Side-chain replacements in a minibinder for a MarR family regulator

The target was a DNA-binding transcriptional regulator of the MarR family from Deinococcus, or possibly one domain of it. Its site combined helix and loop segments and presented several arginines alongside polar and nonpolar residues.

Target sequence: MSRVLTQAEARVLRALRDGAELTRHTRVERGPYYLMQGRRLSMPLVKQLEEKRLIAPDQSRGSTTTSYTLTPAGHEALEDLQEG

Starting binder, 93 residues: MTVKEIFEKQLAGFKRQLYDDVTEAIEDGEGPDEADFKNAMVVHMEMILDDAEDAGVKLTKADKRWIKTQFGKVKREFLRKHGLTLADLVLNQ

In silico complex, binder last:
């Protein structure tokens, strides 16, 4: 799995490490949307991080909301970025 | 509600996101990259699609192309205002 991160990806991972909450919000008859720190993140950005297994859904916050967590691979990718 | 009005509702948020992301990159000693602009454009297009559906406005393929062109104009104006060119963007993905 590639651990080369875009700046946008790195910002998300650092925010999660620092305690920010990333949530997926499901909707009736629309695709989900993603929020972190009061801003929407694009679906492709979140899906790319999830596909790389750097983040994963962690727990439901209600019937329509799921939080995400930084995986061990995500932590390692950030450590590699800071050393490089 | 017109396509232009729907776009203009999201325009200020798009500009603010670009400004915030560029300022953060400069303060961190990094330059903004193409992914920052792409992500901001995708987010605001998603919100425009939501707003159009809420307003009962059907966006044609030509409408969506016009909107993407307008985001491109804003991006180029933003770069020029900050003394940047497309070549100054980090293209690392």
């Amino acid at each position: 799995m590639s651990r080369v991160l875009t700046q946008a990806e790195a910002r998300v991972l650092r925010a999660l490490r620092d305690g920010a909450e990333l949530t997926r919000h499901t909707r009736v008859e629309r695709g989900p949307y993603y929020l972190m720190q009061g801003r929407r993140l694009s679906m492709p950005l979140v899906k790319q991080l999830e596909e790389k297994r750097l983040i994963a859904p962690d727990q439901s916050r209600g019937s329509t909301t799921t939080s995400y967590t930084l995986t061990p691979a995500g932590h390692e990718a950030l450590e590699d970025l800071q050393e490089g | 509600m017109t396509v232009k009005e729907i776009f203009e509702k999201q325009l200020a948020g798009f500009k603010r996101q670009l400004y915030d992301d560029v300022t953060e990159a400069i303060e961190d000693g990094e330059g903004p990259d193409e992914a920052d602009f792409k992500n901001a454009m995708v987010v605001h297009m998603e919100m425009i699609l939501d707003d159009a559906e809420d307003a009962g406005v059907k966006l044609t393929k030509a409408d969506k192309r016009w909107i993407k062109t307008q985001f491109g104009k804003v991006k180029r104006e933003f770069l020029r205002k900050h003394g940047l060119t497309l070549a100054d963007l980090v293209l690392n993905q």

All structures were modelled, and the effect of each replacement on binding was computed rather than measured. Each candidate was made from, and compared with, the best design so far, called the baseline.

With D54R, in the binder's second helix, predicted affinity fell steeply. D54 had formed a salt bridge with target R30, and the candidate could not be placed reliably on the target. Reversing the charge probably turned an attraction into a repulsion.

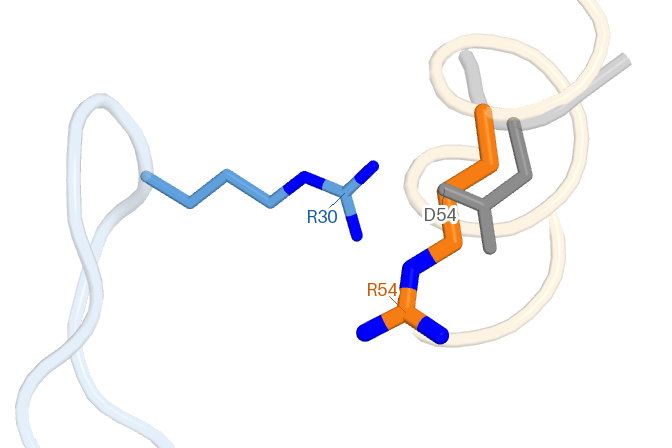
D54R overlaid on the baseline pose near target R30, with the old side chain gray, the new one orange and target residues blue. Here and below, any dashes link polar atoms that lie close in one sampled model; the discussion ignores those that don't recur across predictions.

The V43T replacement, also in helix 2, enhanced modelled binding. Valine had rested against target R40, L41 and S42. Threonine kept the R40 contact and hydrogen-bonded to the backbone of S42. It has nearly the shape of valine but carries a hydroxyl, which seemed to suit the accessible backbone of this loop. V43T entered the baseline.

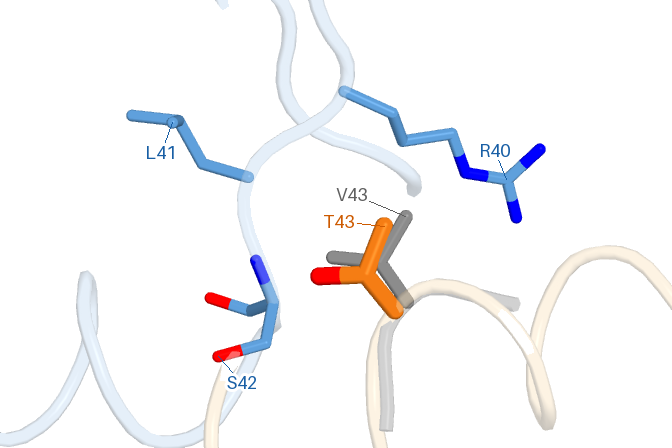
V43T beside target R40, L41 and S42.

The E46N candidate was predicted to bind far more loosely than the baseline. From helix 2, E46 had hydrogen-bonded to the backbone of target M43; with asparagine, no dependable complex emerged. The shorter, neutral side chain may have been unable to reach that backbone.

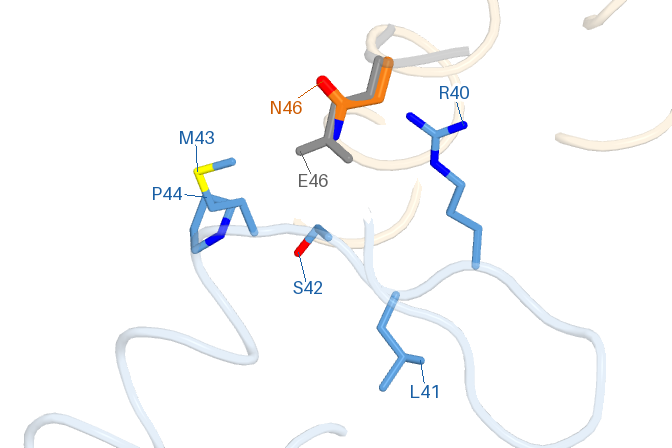
E46N overlaid on the baseline pose, along target residues R40 to P44.

Under D54A, the computed interaction was strongly disfavoured. Alanine could not replace the salt bridge to target R30, and the binder's placement became uncertain. Since no positive charge had been added, losing the carboxylate appeared costly in itself.

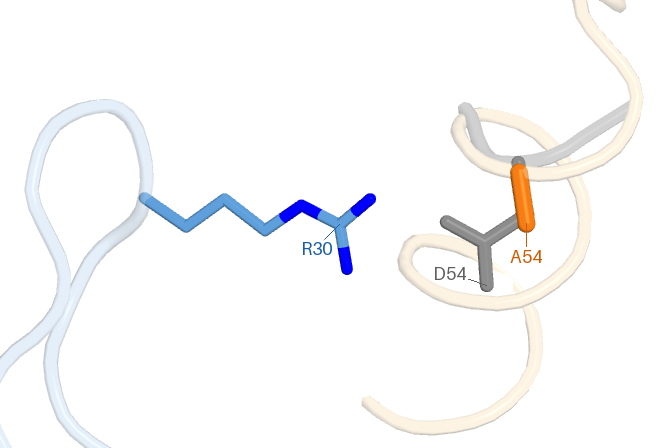
D54A overlaid on the baseline pose near target R30.

For D21Y, in helix 1, predicted binding deteriorated sharply. D21 had formed salt bridges with target R11 and R39, besides lying against R11 and making a backbone hydrogen bond to it. The candidate had no convincing bound arrangement, perhaps because a bulky neutral ring could not pair with the arginines as aspartate had.

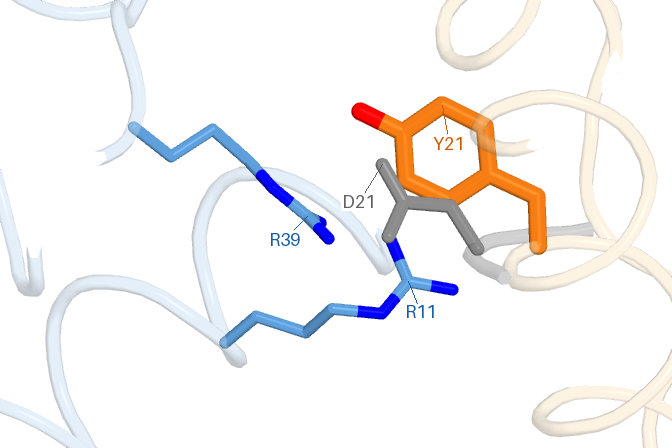
D21Y with target R11 and R39.

With D54S, expected affinity dropped far below the baseline, and the model again left the binding geometry unsettled. Serine can form hydrogen bonds, but a small polar group was apparently no substitute for the charge that had paired with target R30.

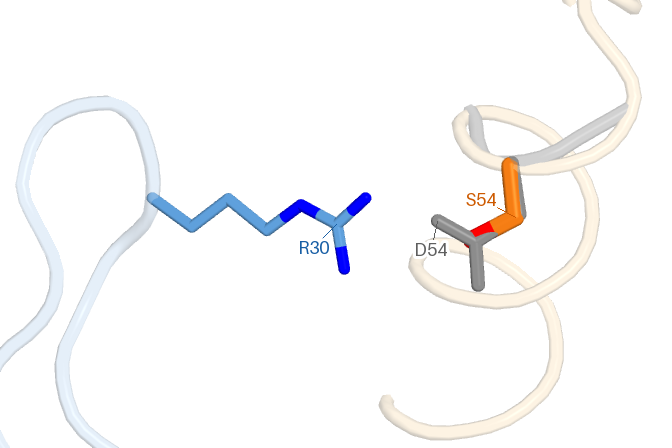
D54S overlaid on the baseline pose beside target R30.

The Q17Y replacement in helix 1 greatly diminished computed binding. Glutamine had only grazed target R39, and tyrosine found no consistent partner. Meanwhile binder D21, one helical turn away, lost its packing and salt bridge with target R11. The ring may therefore have acted indirectly, by disturbing its neighbour.

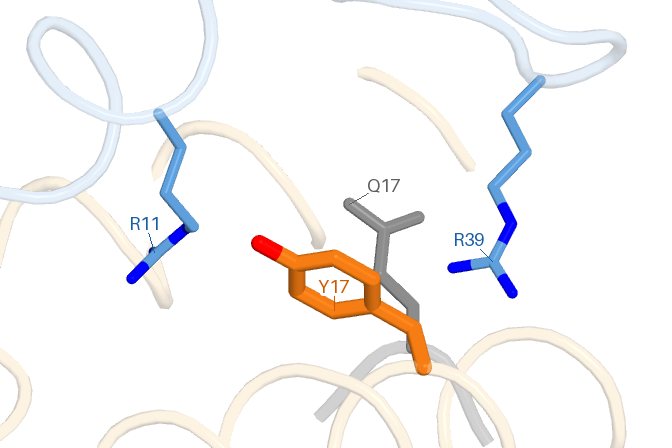
Q17Y with target R11 and R39.

The D21E candidate was predicted to hold the target much more loosely. Aspartate's contacts with target R11 and R39 gave way to a poorly defined complex. Glutamate retains the charge and adds just one methylene group, which suggested that the exact position of the carboxylate mattered.

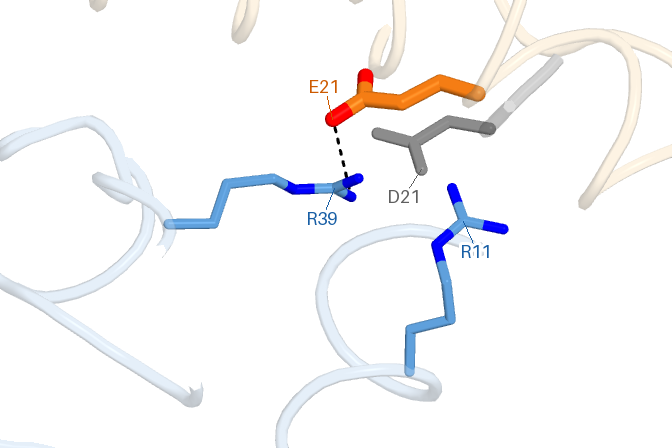
D21E with target R11 and R39.

Under N39H, in helix 2, the modelled interaction was favoured. Asparagine had hydrogen-bonded to target S42 and touched L45. Histidine preserved both contacts, packed against target L41 and S42, and added a hydrogen bond to the S42 backbone. Elsewhere, binder N92 settled against target T6. The ring plausibly offered more packing surface while remaining polar enough for this loop. N39H was carried forward with V43T.

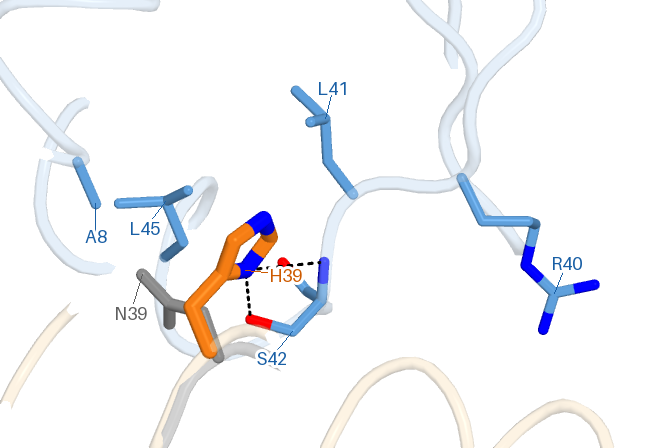
N39H among target A8, R40, L41, S42 and L45.

For D21N together with M47A in helix 2, predicted binding worsened greatly. N21 merely brushed target R11, without the former salt bridges, whereas A47 still lay against target R40 as methionine had. Binder D20 gained a salt bridge to target R39, and binder A35 lost contact with target T6. Binder H39 picked up target P44 but lost its L41 contact and its bond to the S42 backbone. The missing charge at position 21 was a likely contributor, although the two replacements were not tested separately.

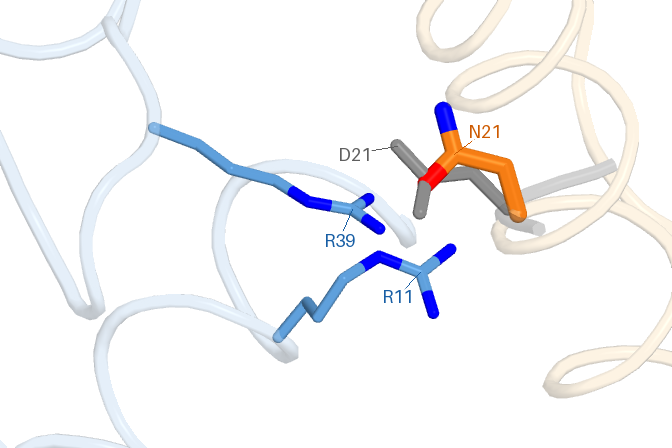
D21N with target R11 and R39.

With V42H in helix 2 and N92E in the binder's C-terminal tail, predicted affinity rose. V42 had contacted target S42 and P44, while H42 contacted only P44. N92 had rested on target T6, while E92 lightly touched target M1, S2 and R3. These contacts did not explain the gain, and neither replacement could be credited alone. Both joined the baseline.

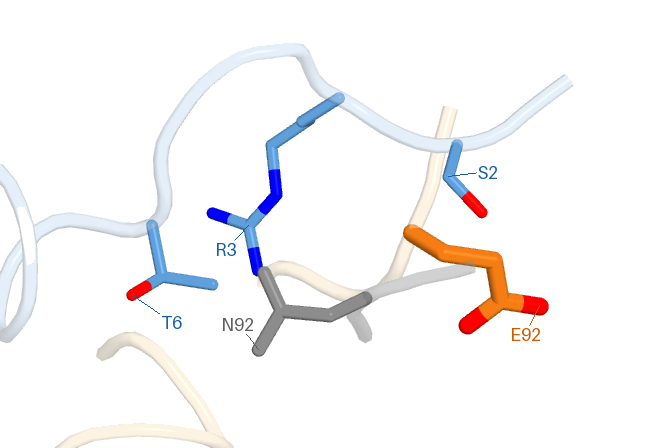
N92E near target S2, R3 and T6.

Combining D21E with L91Y in the tail severely diminished modelled binding. Previously D21 had engaged target R11 and R39, and L91 had skimmed target R3; now the binder had no reliable placement. D21E alone had been very costly on an earlier baseline and might have sufficed here, leaving the effect of L91Y unknown.

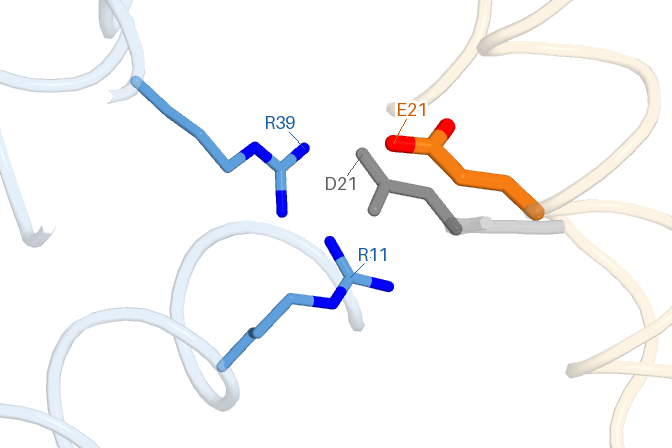
D21E overlaid on the baseline pose near target R11 and R39.

The Q93G candidate, altered at the binder's C-terminus, was predicted to bind far less tightly. Glutamine had made only glancing contact with target M1 and S2, and glycine made none that persisted. So small a change in contacts did not account for so large an effect.

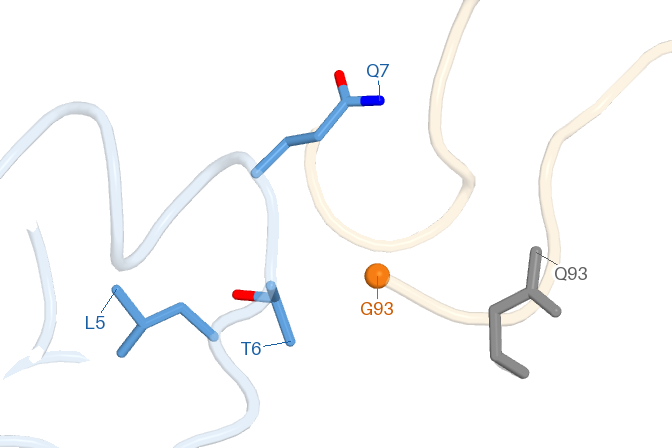
Q93G near target L5, T6 and Q7, with the earlier binder overlaid on the new pose.

Under D21Y plus H39E, the computed interaction was heavily disfavoured, and no trustworthy complex formed. The pair removed both the aspartate that had bridged target R11 and R39 and the ring that had lain against target L41, S42 and L45. Because D21Y had already fared very poorly alone, the result said little about glutamate at binder position 39.

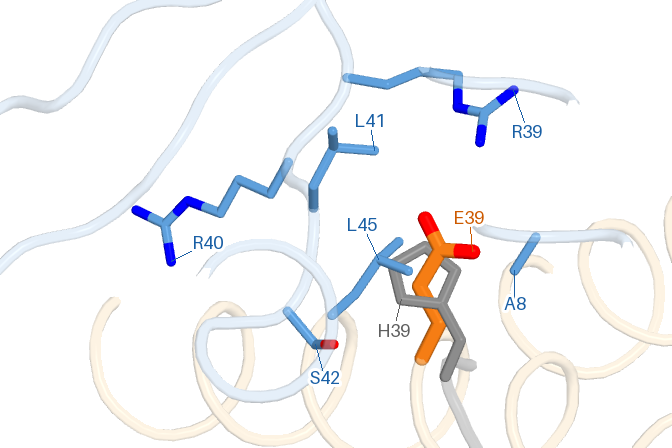
H39E among target A8, R39 to S42, and L45.

For E53W, in helix 2, predicted binding declined. Glutamate had both packed against target R30 and formed a salt bridge with it. Tryptophan lay against target E29 and R30 but offered no charge. Binder E24 gained salt bridges to target R11 and R14, while binder D33 lost its bridge to target R3. The new contacts apparently did not repay the lost ion pairs.

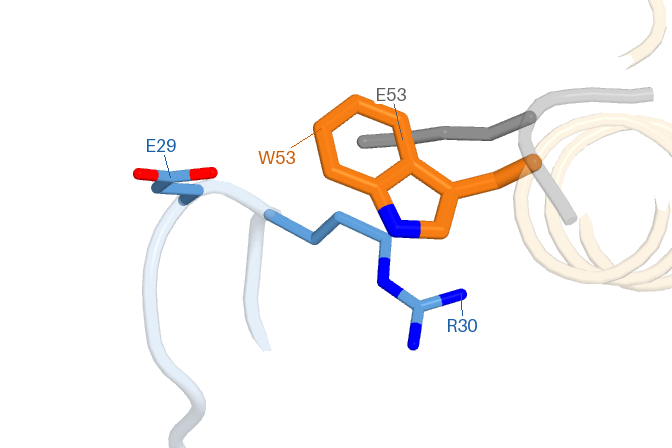
E53W beside target E29 and R30.

With D36Y, in helix 2, expected affinity fell a long way. Aspartate had formed a salt bridge with target R11. Tyrosine instead nestled against target Q7, A8 and R11 and hydrogen-bonded to the Q7 backbone. Binder E30 and D33 also gained hydrogen bonds to Q7, though D33 lost its bridge to target R3. Charge pairing seemed to be worth more here than a broader contact surface.

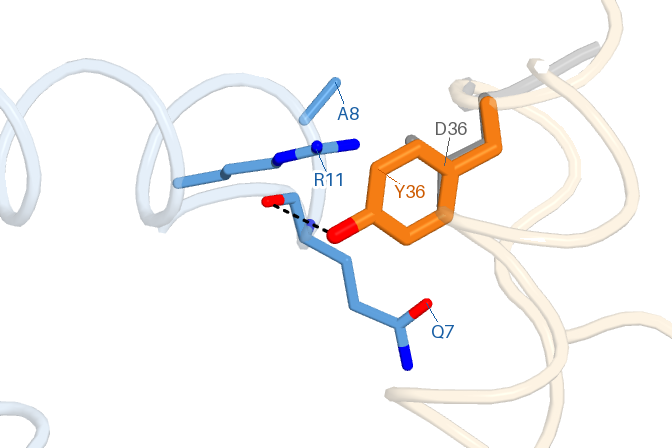
D36Y beside target Q7, A8 and R11.

The best design overall carried N39H, V42H, V43T and N92E. It was predicted to bind far better than the starting binder, and its interface was modelled with confidence.

Final sequence: MTVKEIFEKQLAGFKRQLYDDVTEAIEDGEGPDEADFKHAMHTHMEMILDDAEDAGVKLTKADKRWIKTQFGKVKREFLRKHGLTLADLVLEQ

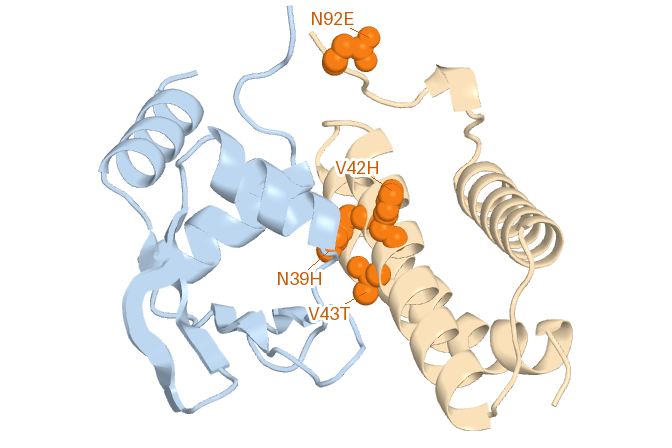
The final complex, with the target pale blue, the binder pale orange and the side chains that differ from the start as orange spheres.

Taken together, the predictions favoured a binder that met the target's arginines with well-placed acids. Binder D21 and D36 engaged target R11, with D21 also reaching R39, and binder D33 paired with target R3. Binder E53 and D54 engaged target R30, while D50, which was never varied, bridged target R27, R30 and R40. Along the target segment from R40 to L45, the models favoured side chains that combined packing with hydrogen bonds to the backbone: histidine at binder position 39, threonine at 43 and glutamate at 46. Binder H42 and E92 were supported only as a pair.

The predictions argued against removing the charge at binder position 54, shortening E46 to asparagine, or exchanging D21 even for glutamate. They also disfavoured the aromatic rings tried at binder positions 17, 21, 36 and 53, even where these added contacts, and glycine in place of the terminal glutamine.